# Fitting a nanobody to a MarR family regulator

The surface this nanobody covers is mostly helical, with aromatic and small nonpolar side chains set among charged ones. It belongs to a MarR family winged helix-turn-helix transcriptional regulator from Paracoccaceae. Every structure here is a computer model, and every binding outcome is a prediction drawn from those models.

Target sequence: MKQDTDRLGLLLHDAARAVRKRFEARTSHLGLSTAQWRLLAQLSREPRATQARLADLLDIEPISVSRLIDRMEQGGWVRREADPCDRRARLVVPTQKTLDAYAGITAIADEVYAEALQGIDPARRADLVTMLRTIATNLDVPASGECPHQTSKASR

Starting nanobody: QVQLVESGGGSVQPGGSLRLSCVVSGYTSDINIIGWFRQVPGKGLEWVSGIIRKGGSTYYADSVKGRFTISQDNAKNTVYLQMNSLKPEDTAMYYCAAIIFPPDDPIPYAYWGKGTQVTVSS

Folding the sequences together gives this model.
């Protein structure tokens, strides 16, 4: 009983780290830095955005976002196009390469989870998910993949 | 809770058409993309098509371009996949996914439906 909880924190940490490490290994061929990943995530929400808008969303300096976009354009991930409503404004849009990557990354994440759960039957997998949600709820943490408005989020 | 229910699958002869539907309930503002994936037993998951929720930008795998059309009806929380000129290699279980790319986490989250079978044979 006490022995079970003595190792819980280590097991949670190690499992999360292993999943992340495997995902990073399987996506390394994309050659994307953490900053580039964050920019692509913002474009999945707002696929036609000015450089100034992206700097605000990413919470980085305008010169830093300009350099990031230049590298991503060189890599074929984004392109700049003129705003038809404001000829002086340039919009950053994802290329087909990026759109294909969104789908590929999702499939890779699913494969990593399937690999991680090998040897665990479907009923036990459902129990695991329920137990993890219960832990998060007991500690007043929003469930994974949600953006609720809670008082615990006020510090951000 | 996010739930996705696919429908519209079935059997059709080569050259035929089917329209898949994905009804999304429990929709949250952090869902970025609704996508269609397919799987043949014993094979990996193959991406088919996606629609970015904001603005409605669509994208397609090369194998389905010009034959499949993804669309959305926001009033019904439904995403459609119109599949024309169907081929035997389109035979698969088709899954709808609600996909989140979090701004601070490199691993996307997805909520999956249970799938709908599409079979193309003579």
């Amino acid at each position: 009983m006490k022995q079970d909880t003595d190792r819980l924190g280590l097991l949670l940490h190690d499992a999360a780290r292993a999943v992340r490490k495997r995902f990073e290994a399987r996506t390394s061929h994309l050659g994307l830095s953490t900053a580039q990943w964050r920019l692509l995530a913002q474009l999945s929400r707002e696929p036609r955005a000015t450089q100034a808008r992206l700097a605000d969303l990413l919470d980085i300096e305008p010169i830093s976002v300009s350099r990031l976009i230049d590298r991503m354009e060189q890599g074929g991930w984004v392109r700049r196009e003129a705003d038809p409503c404001d000829r002086r404004a340039r919009l950053v849009v994802p290329t087909q390469k990026t759109l294909d990557a969104y789908a590929g990354i999702t499939a890779i994440a699913d494969e990593v989870y399937a690999e991680a759960l090998q040897g665990i039957d479907p009923a036990r997998r459902a129990d695991l998910v329920t137990m993890l949600r219960t832990i998060a709820t007991n500690l007043d943490v929003p469930a994974s993949g949600e953006c609720p408005h809670q008082t615990s989020k006020a510090s951000r | 809770q996010v739930q996705l229910v696919e429908s519209g699958g079935g059997s059709v002869q080569p050259g035929g058409s089917l329209r898949l539907s994905c009804v999304v309930s429990g929709y949250t503002s952090d869902i970025n993309i609704i996508g269609w994936f397919r799987q043949v037993p014993g094979k990996g998951l193959e991406w088919v098509s996606g629609i970015i929720r904001k603005g409605g930008s669509t994208y397609y795998a090369d194998s389905v371009k010009g034959r499949f059309t993804i669309s959305q009806d926001n009033a019904k929380n439904t995403v459609y996949l119109q599949m024309n000129s169907l081929k035997p290699e389109d035979t698969a279980m088709y899954y709808c996914a609600a996909i989140i790319f979090p701004p601070d986490d490199p691993i996307p989250y997805a909520y999956w439906g249970k799938g709908t079978q599409v079979t193309v044979s003579s």

Numbering runs sequentially along each chain, without an antibody scheme. The nanobody's CDR3 loop initially reaches target Arg20, Phe23, Arg38 and Tyr102, while its framework lies along the helix bearing target Ala103, Thr106 and Asp110. Each mutant is compared with the parent sequence, the best design up to that point.

## P108I

Is P108I harmful or helpful to the complex? Neither; it is predicted to be roughly neutral.

In CDR3, Pro108 rests against target Phe23, Ile105 and Ala109. Isoleucine keeps only target Ile105 and adds Thr106, while binder Ile107 leaves target Arg20. One nonpolar fit seems to replace another, and proline stays.

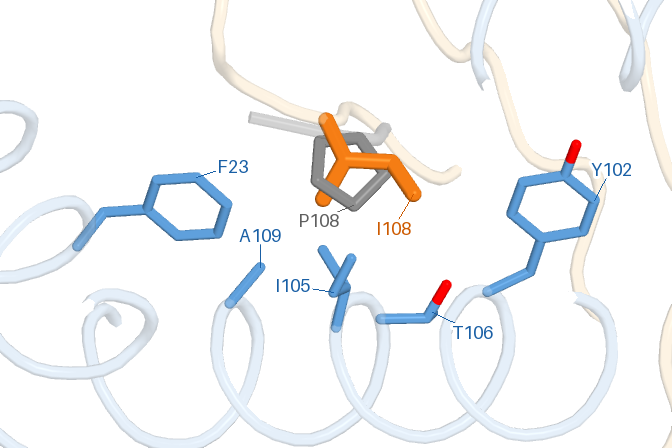
P108I near target Phe23, Ile105, Thr106 and Ala109, with the old side chain gray, the new one orange and target residues blue. Here and below, any dashes link polar atoms that lie close in one sampled model; the discussion ignores those that don't recur across predictions.

## Y109V + Y111R

How does Y109V + Y111R compare with the parent sequence? Its predicted affinity falls short.

Neither CDR3 position touches the target consistently, before or after, so contacts do not explain the loss. One or both tyrosines may support the loop's shape, and both are retained.

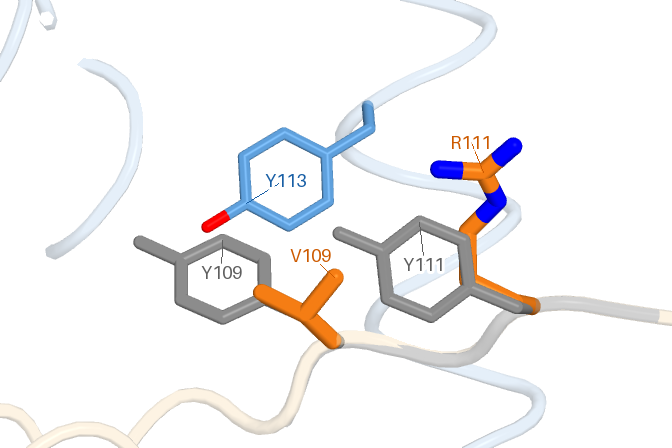
Y109V + Y111R near target Tyr113, with the old binder laid onto the new pose.

## I107W

Is the I107W mutant going to bind worse? Yes, it is predicted to.

CDR3's Ile107 nestles among target Val19, Arg20, Phe23 and Tyr113. Tryptophan hydrogen-bonds to Tyr113 but loses Val19. The salt bridge from binder Asp105 to target Arg20 also goes, as does binder Pro108's contact with target Ala109. The large ring probably displaces its neighbours, so isoleucine remains.

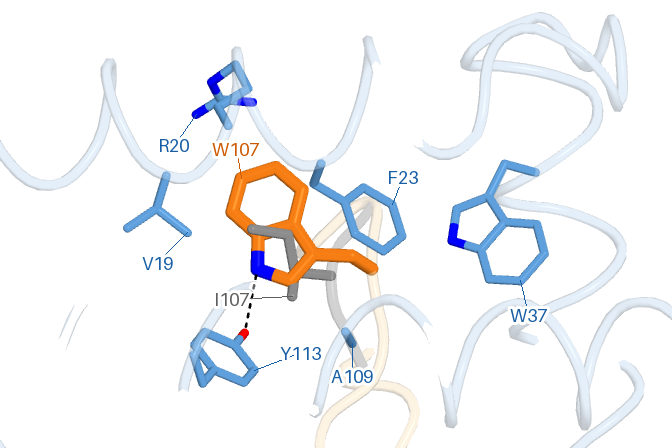
I107W among target Val19, Arg20, Phe23 and Tyr113.

## T28S

What verdict would you give T28S? Neutral; predicted binding is flat.

Removing a methyl group changes little at this CDR1 position, where neither side chain has a lasting target contact. The parent sequence stands.

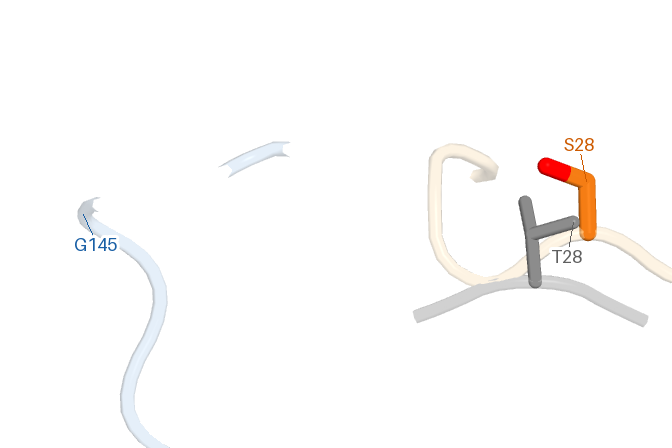
T28S shown with target Gly145.

## I99K

Would you call I99K beneficial, detrimental or neutral? Strongly detrimental, by prediction.

Ile99, at the base of CDR3, packs against target Thr106. With lysine, the model finds no reliable placement for the nanobody. Burying a charge in this close-fitting spot is plausibly costly, and the mutation is dropped.

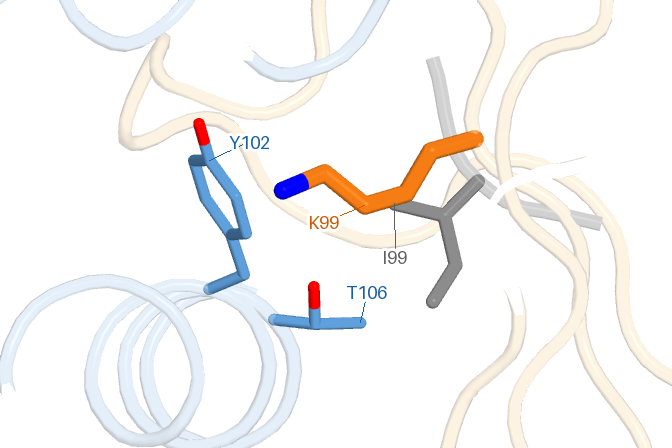
I99K near target Tyr102 and Thr106, with the mutant laid onto the earlier pose.

## D30Y + I52N + S57D + I99R

What does D30Y + I52N + S57D + I99R do to affinity? It sharply reduces predicted affinity.

In the parent sequence, CDR1's Asp30 grazes target Arg45, CDR2's Ile52 meets target Pro47, and binder Ser57 has no regular partner. The mutant has no trustworthy pose and is discarded. A positive charge at binder position 99 is again suspect, though the other mutations may contribute.

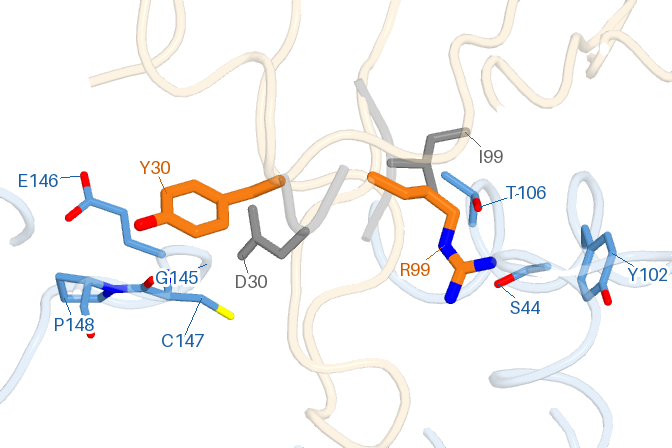
D30Y and I99R near target Ser44, Tyr102 and Thr106, with the mutant laid onto the earlier pose.

## N32S + I52L

Does N32S + I52L harm or help the complex? It is predicted to help.

In CDR1, serine preserves asparagine's hydrogen bond to target Ser44 while giving up contact with target Arg45. In CDR2, leucine meets target Pro47 as isoleucine did. Binder Lys54 now also reaches Pro47, and binder Phe101 reaches target Trp37. The loops may be settling more closely, though neither mutation can be credited alone. This becomes the parent sequence.

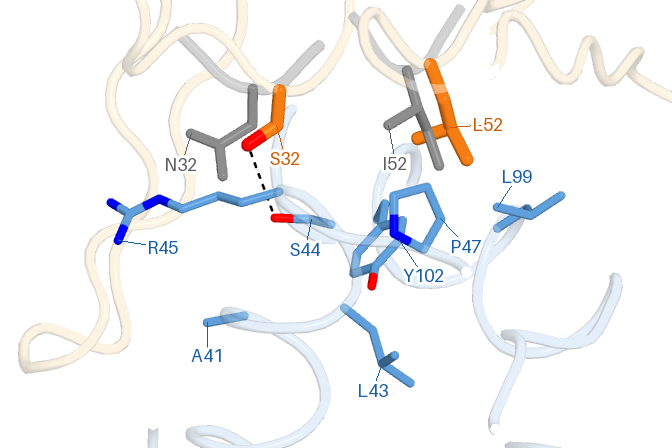
N32S + I52L beside target Ser44, Arg45 and Pro47.

## Y59F

How does Y59F measure up to the parent sequence? It outperforms it in predicted affinity.

CDR2's Tyr59 lies against target Leu99. Phenylalanine keeps that contact and adds target Ala103, although binder Phe101 loses target Trp37. Removing the hydroxyl probably suits these nonpolar neighbours, which offer no side-chain hydrogen bond. Y59F is carried forward.

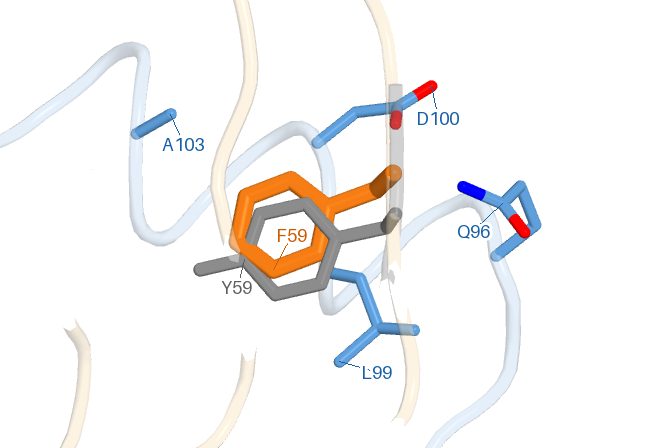
Y59F beside target Leu99 and Ala103.

## K54R + F101L + D105I + Y109Q

Will K54R + F101L + D105I + Y109Q bind worse? No, it is expected to bind better.

CDR2's Arg54 keeps lysine's contact with target Pro47. In CDR3, Leu101 holds target Ala41 and Tyr102, exchanging target Ser44 and Ile105 for Trp37. Binder Asp105, by now without a steady partner, becomes an isoleucine that brushes Trp37. Binder Gln109 forms a hydrogen bond to target Tyr113 that tyrosine lacked.

Elsewhere, binder Pro102 gains a backbone hydrogen bond to target Trp37, binder Leu52 reaches target Tyr102, and binder Ser32 reaches target Arg45. The benefit may be spread across these contacts. All four mutations enter the parent sequence.

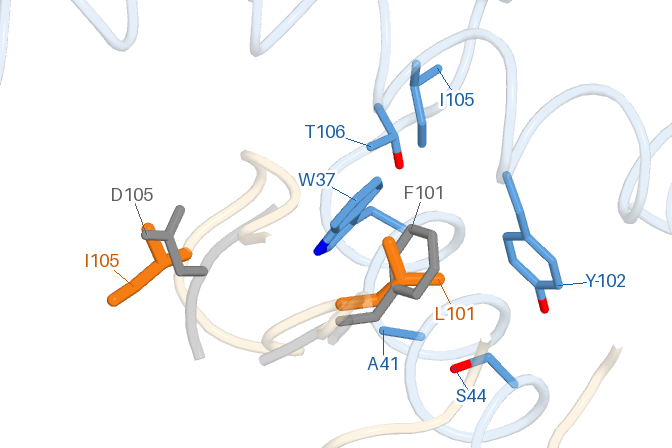
F101L and D105I near target Trp37, Ala41 and Tyr102.

## P103T + I105L

What is your verdict on P103T + I105L? Neutral; computed binding hardly moves.

CDR3's Pro103 touches target Ala41 and Arg45, whereas threonine touches Ala41 and Gln42. Binder Leu105 loses isoleucine's faint contact with target Trp37, and binder Leu101, Pro102 and Pro108 leave that ring too. A new backbone hydrogen bond from Leu101 to target Arg45 may compensate. Neither mutation is kept.

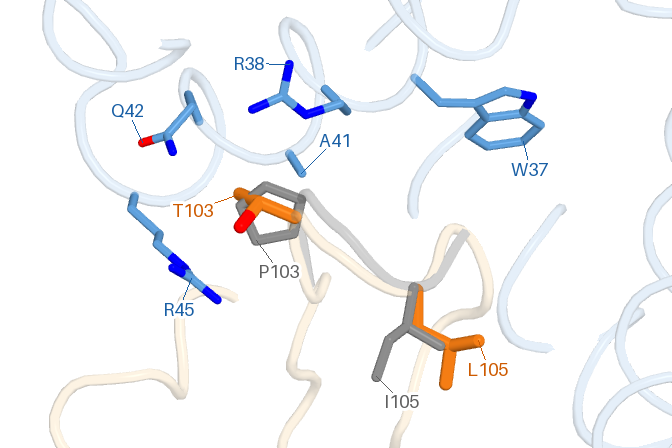
P103T + I105L near target Trp37, Ala41, Gln42 and Arg45.

## T28W + R54Q + I99V + L101V

Is T28W + R54Q + I99V + L101V beneficial, detrimental or neutral? The prediction is strongly detrimental.

Binder Trp28 finds no stable partner, and Gln54 still meets target Pro47. The shortened CDR3 side chains reach less: Val99 only skims target Thr106, while Val101 keeps target Ala41 but loses Trp37 and Tyr102. Framework contacts with target Ala107 and Asp110 also disappear. An underfilled centre is a likely cause, and the set is rejected.

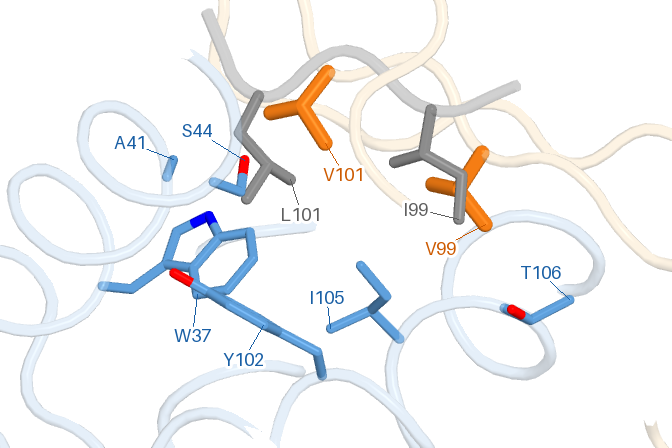
I99V and L101V near target Trp37, Ala41, Tyr102 and Thr106.

## L101P + P102E

What does L101P + P102E do to affinity? It greatly lowers the predicted affinity.

In CDR3, Pro101 trades target Trp37 for Ser44. Glu102 loses proline's backbone hydrogen bond to Trp37 and only grazes target Ala41 and Arg45. In CDR1, Ser32 lets go of target Ser44, and Ile33 of target Tyr102. Shifting a rigid proline may reshape CDR3 and unsettle the neighbouring loop. The parent sequence is unchanged.

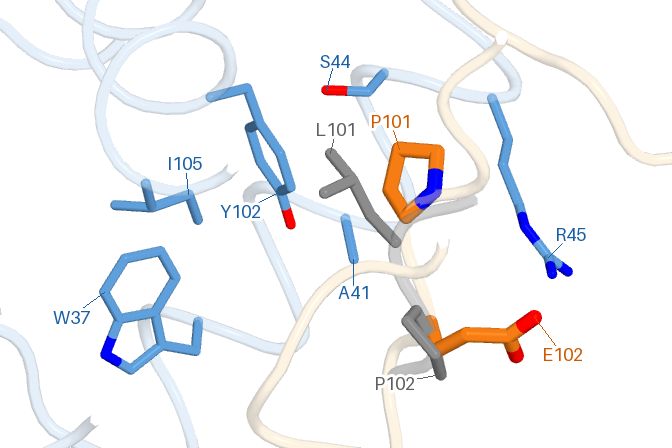
L101P + P102E near target Trp37, Ala41, Ser44 and Arg45.

## T58Q + P102L

Is T58Q + P102L harmful or helpful? Neither, according to the prediction.

CDR2's position 58 stays marginal, brushing target Gln96. CDR3's Leu102 preserves the backbone hydrogen bond to target Trp37, so that bond does not require proline. Binder Asp30 gains a salt bridge to target Arg45, while binder Gln109 loses its bond to target Tyr113. These changes may cancel, and the pair is not adopted.

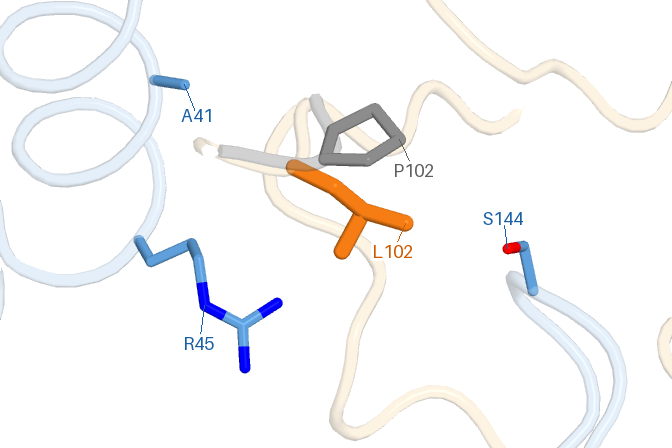
P102L near target Ala41 and Arg45.

## S29T + S32L + I99L + P103V

How does S29T + S32L + I99L + P103V compare with the parent sequence? It falls short in modelled binding.

CDR1's position 29 remains out of steady contact, while Leu32 lacks the hydroxyl that bonded to target Ser44. In CDR3, Leu99 adds target Tyr102 and Ile105, and Val103 adds target Arg38 and Gln42. Yet the framework loses target Ala107 and Asp110, and binder Arg54 leaves target Pro47. The extra packing apparently cannot repay these losses, so the set is dropped.

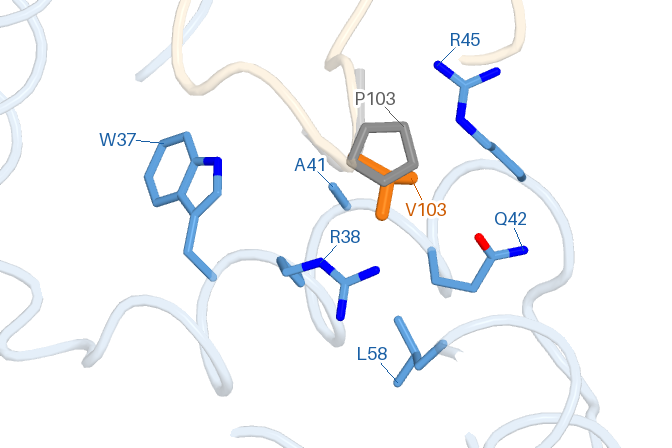
P103V near target Arg38, Ala41, Gln42 and Arg45.

## Y27R + S29N + T58H + I99T

Is Y27R + S29N + T58H + I99T going to bind worse? Yes, weaker binding is predicted.

CDR1's Arg27 just reaches target Ser144, while binder Asn29 and His58 have no consistent partners. Binder Thr99 replaces packing on target Thr106 with a hydrogen bond. Despite other new polar contacts, binder Leu45, Trp47 and Phe59 lose target Asp110, Asp100 and Ala103, respectively. Looser seating along this helix may explain the result, and the mutant is set aside.

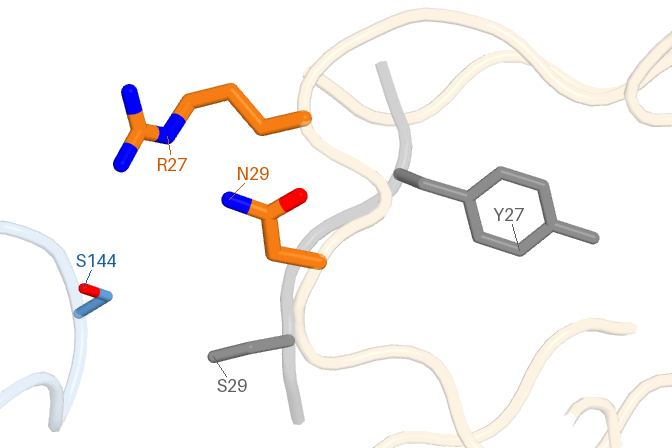
Y27R and S29N near target Ser144, with the old binder laid onto the new pose.

## The resulting design

The best design carries N32S + I52L + K54R + Y59F + F101L + D105I + Y109Q. Its interface is modelled with confidence, and it is predicted to bind far better than the starting nanobody.

Final sequence: QVQLVESGGGSVQPGGSLRLSCVVSGYTSDISIIGWFRQVPGKGLEWVSGILRRGGSTFYADSVKGRFTISQDNAKNTVYLQMNSLKPEDTAMYYCAAIILPPDIPIPQAYWGKGTQVTVSS

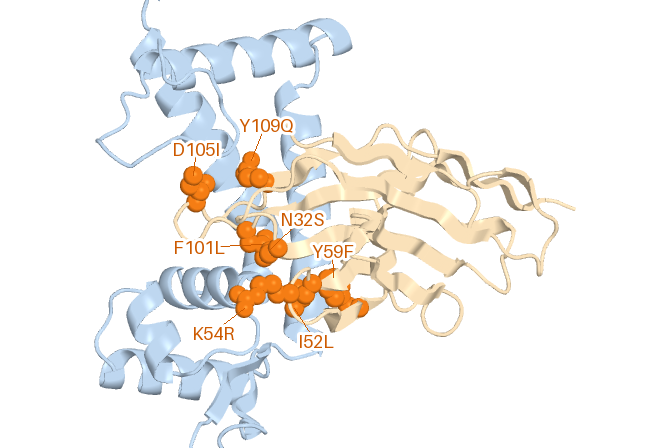
The final complex, with the target pale blue, the binder pale orange and the changed side chains as orange spheres.

## What this target wants

The predictions favor nonpolar side chains of well-matched size on the binder: Ile99 against target Thr106, Leu101 among target Trp37, Ala41 and Tyr102, Ile107 beside target Val19 and Phe23, and Phe59 over target Leu99 and Ala103. Binder Leu52 covers target Pro47, while framework Phe37, Leu45, Trp47 and Trp112 line the helix from target Asp100 to Asp110.

The favored design also has a small hydrogen-bonding residue, Ser32, facing target Ser44, and an acidic one, Asp104, paired with target Arg38. Binder positions 28 and 108 tolerate the single substitutions tried.

The predictions argue against a positive charge at binder position 99 and tryptophan at 107. Every mutant that replaces binder Ile99 fares worse, although only lysine is tested alone. Combinations that shorten binder Leu101, move a proline into its place or pull the framework off target Asp110 are also disfavored.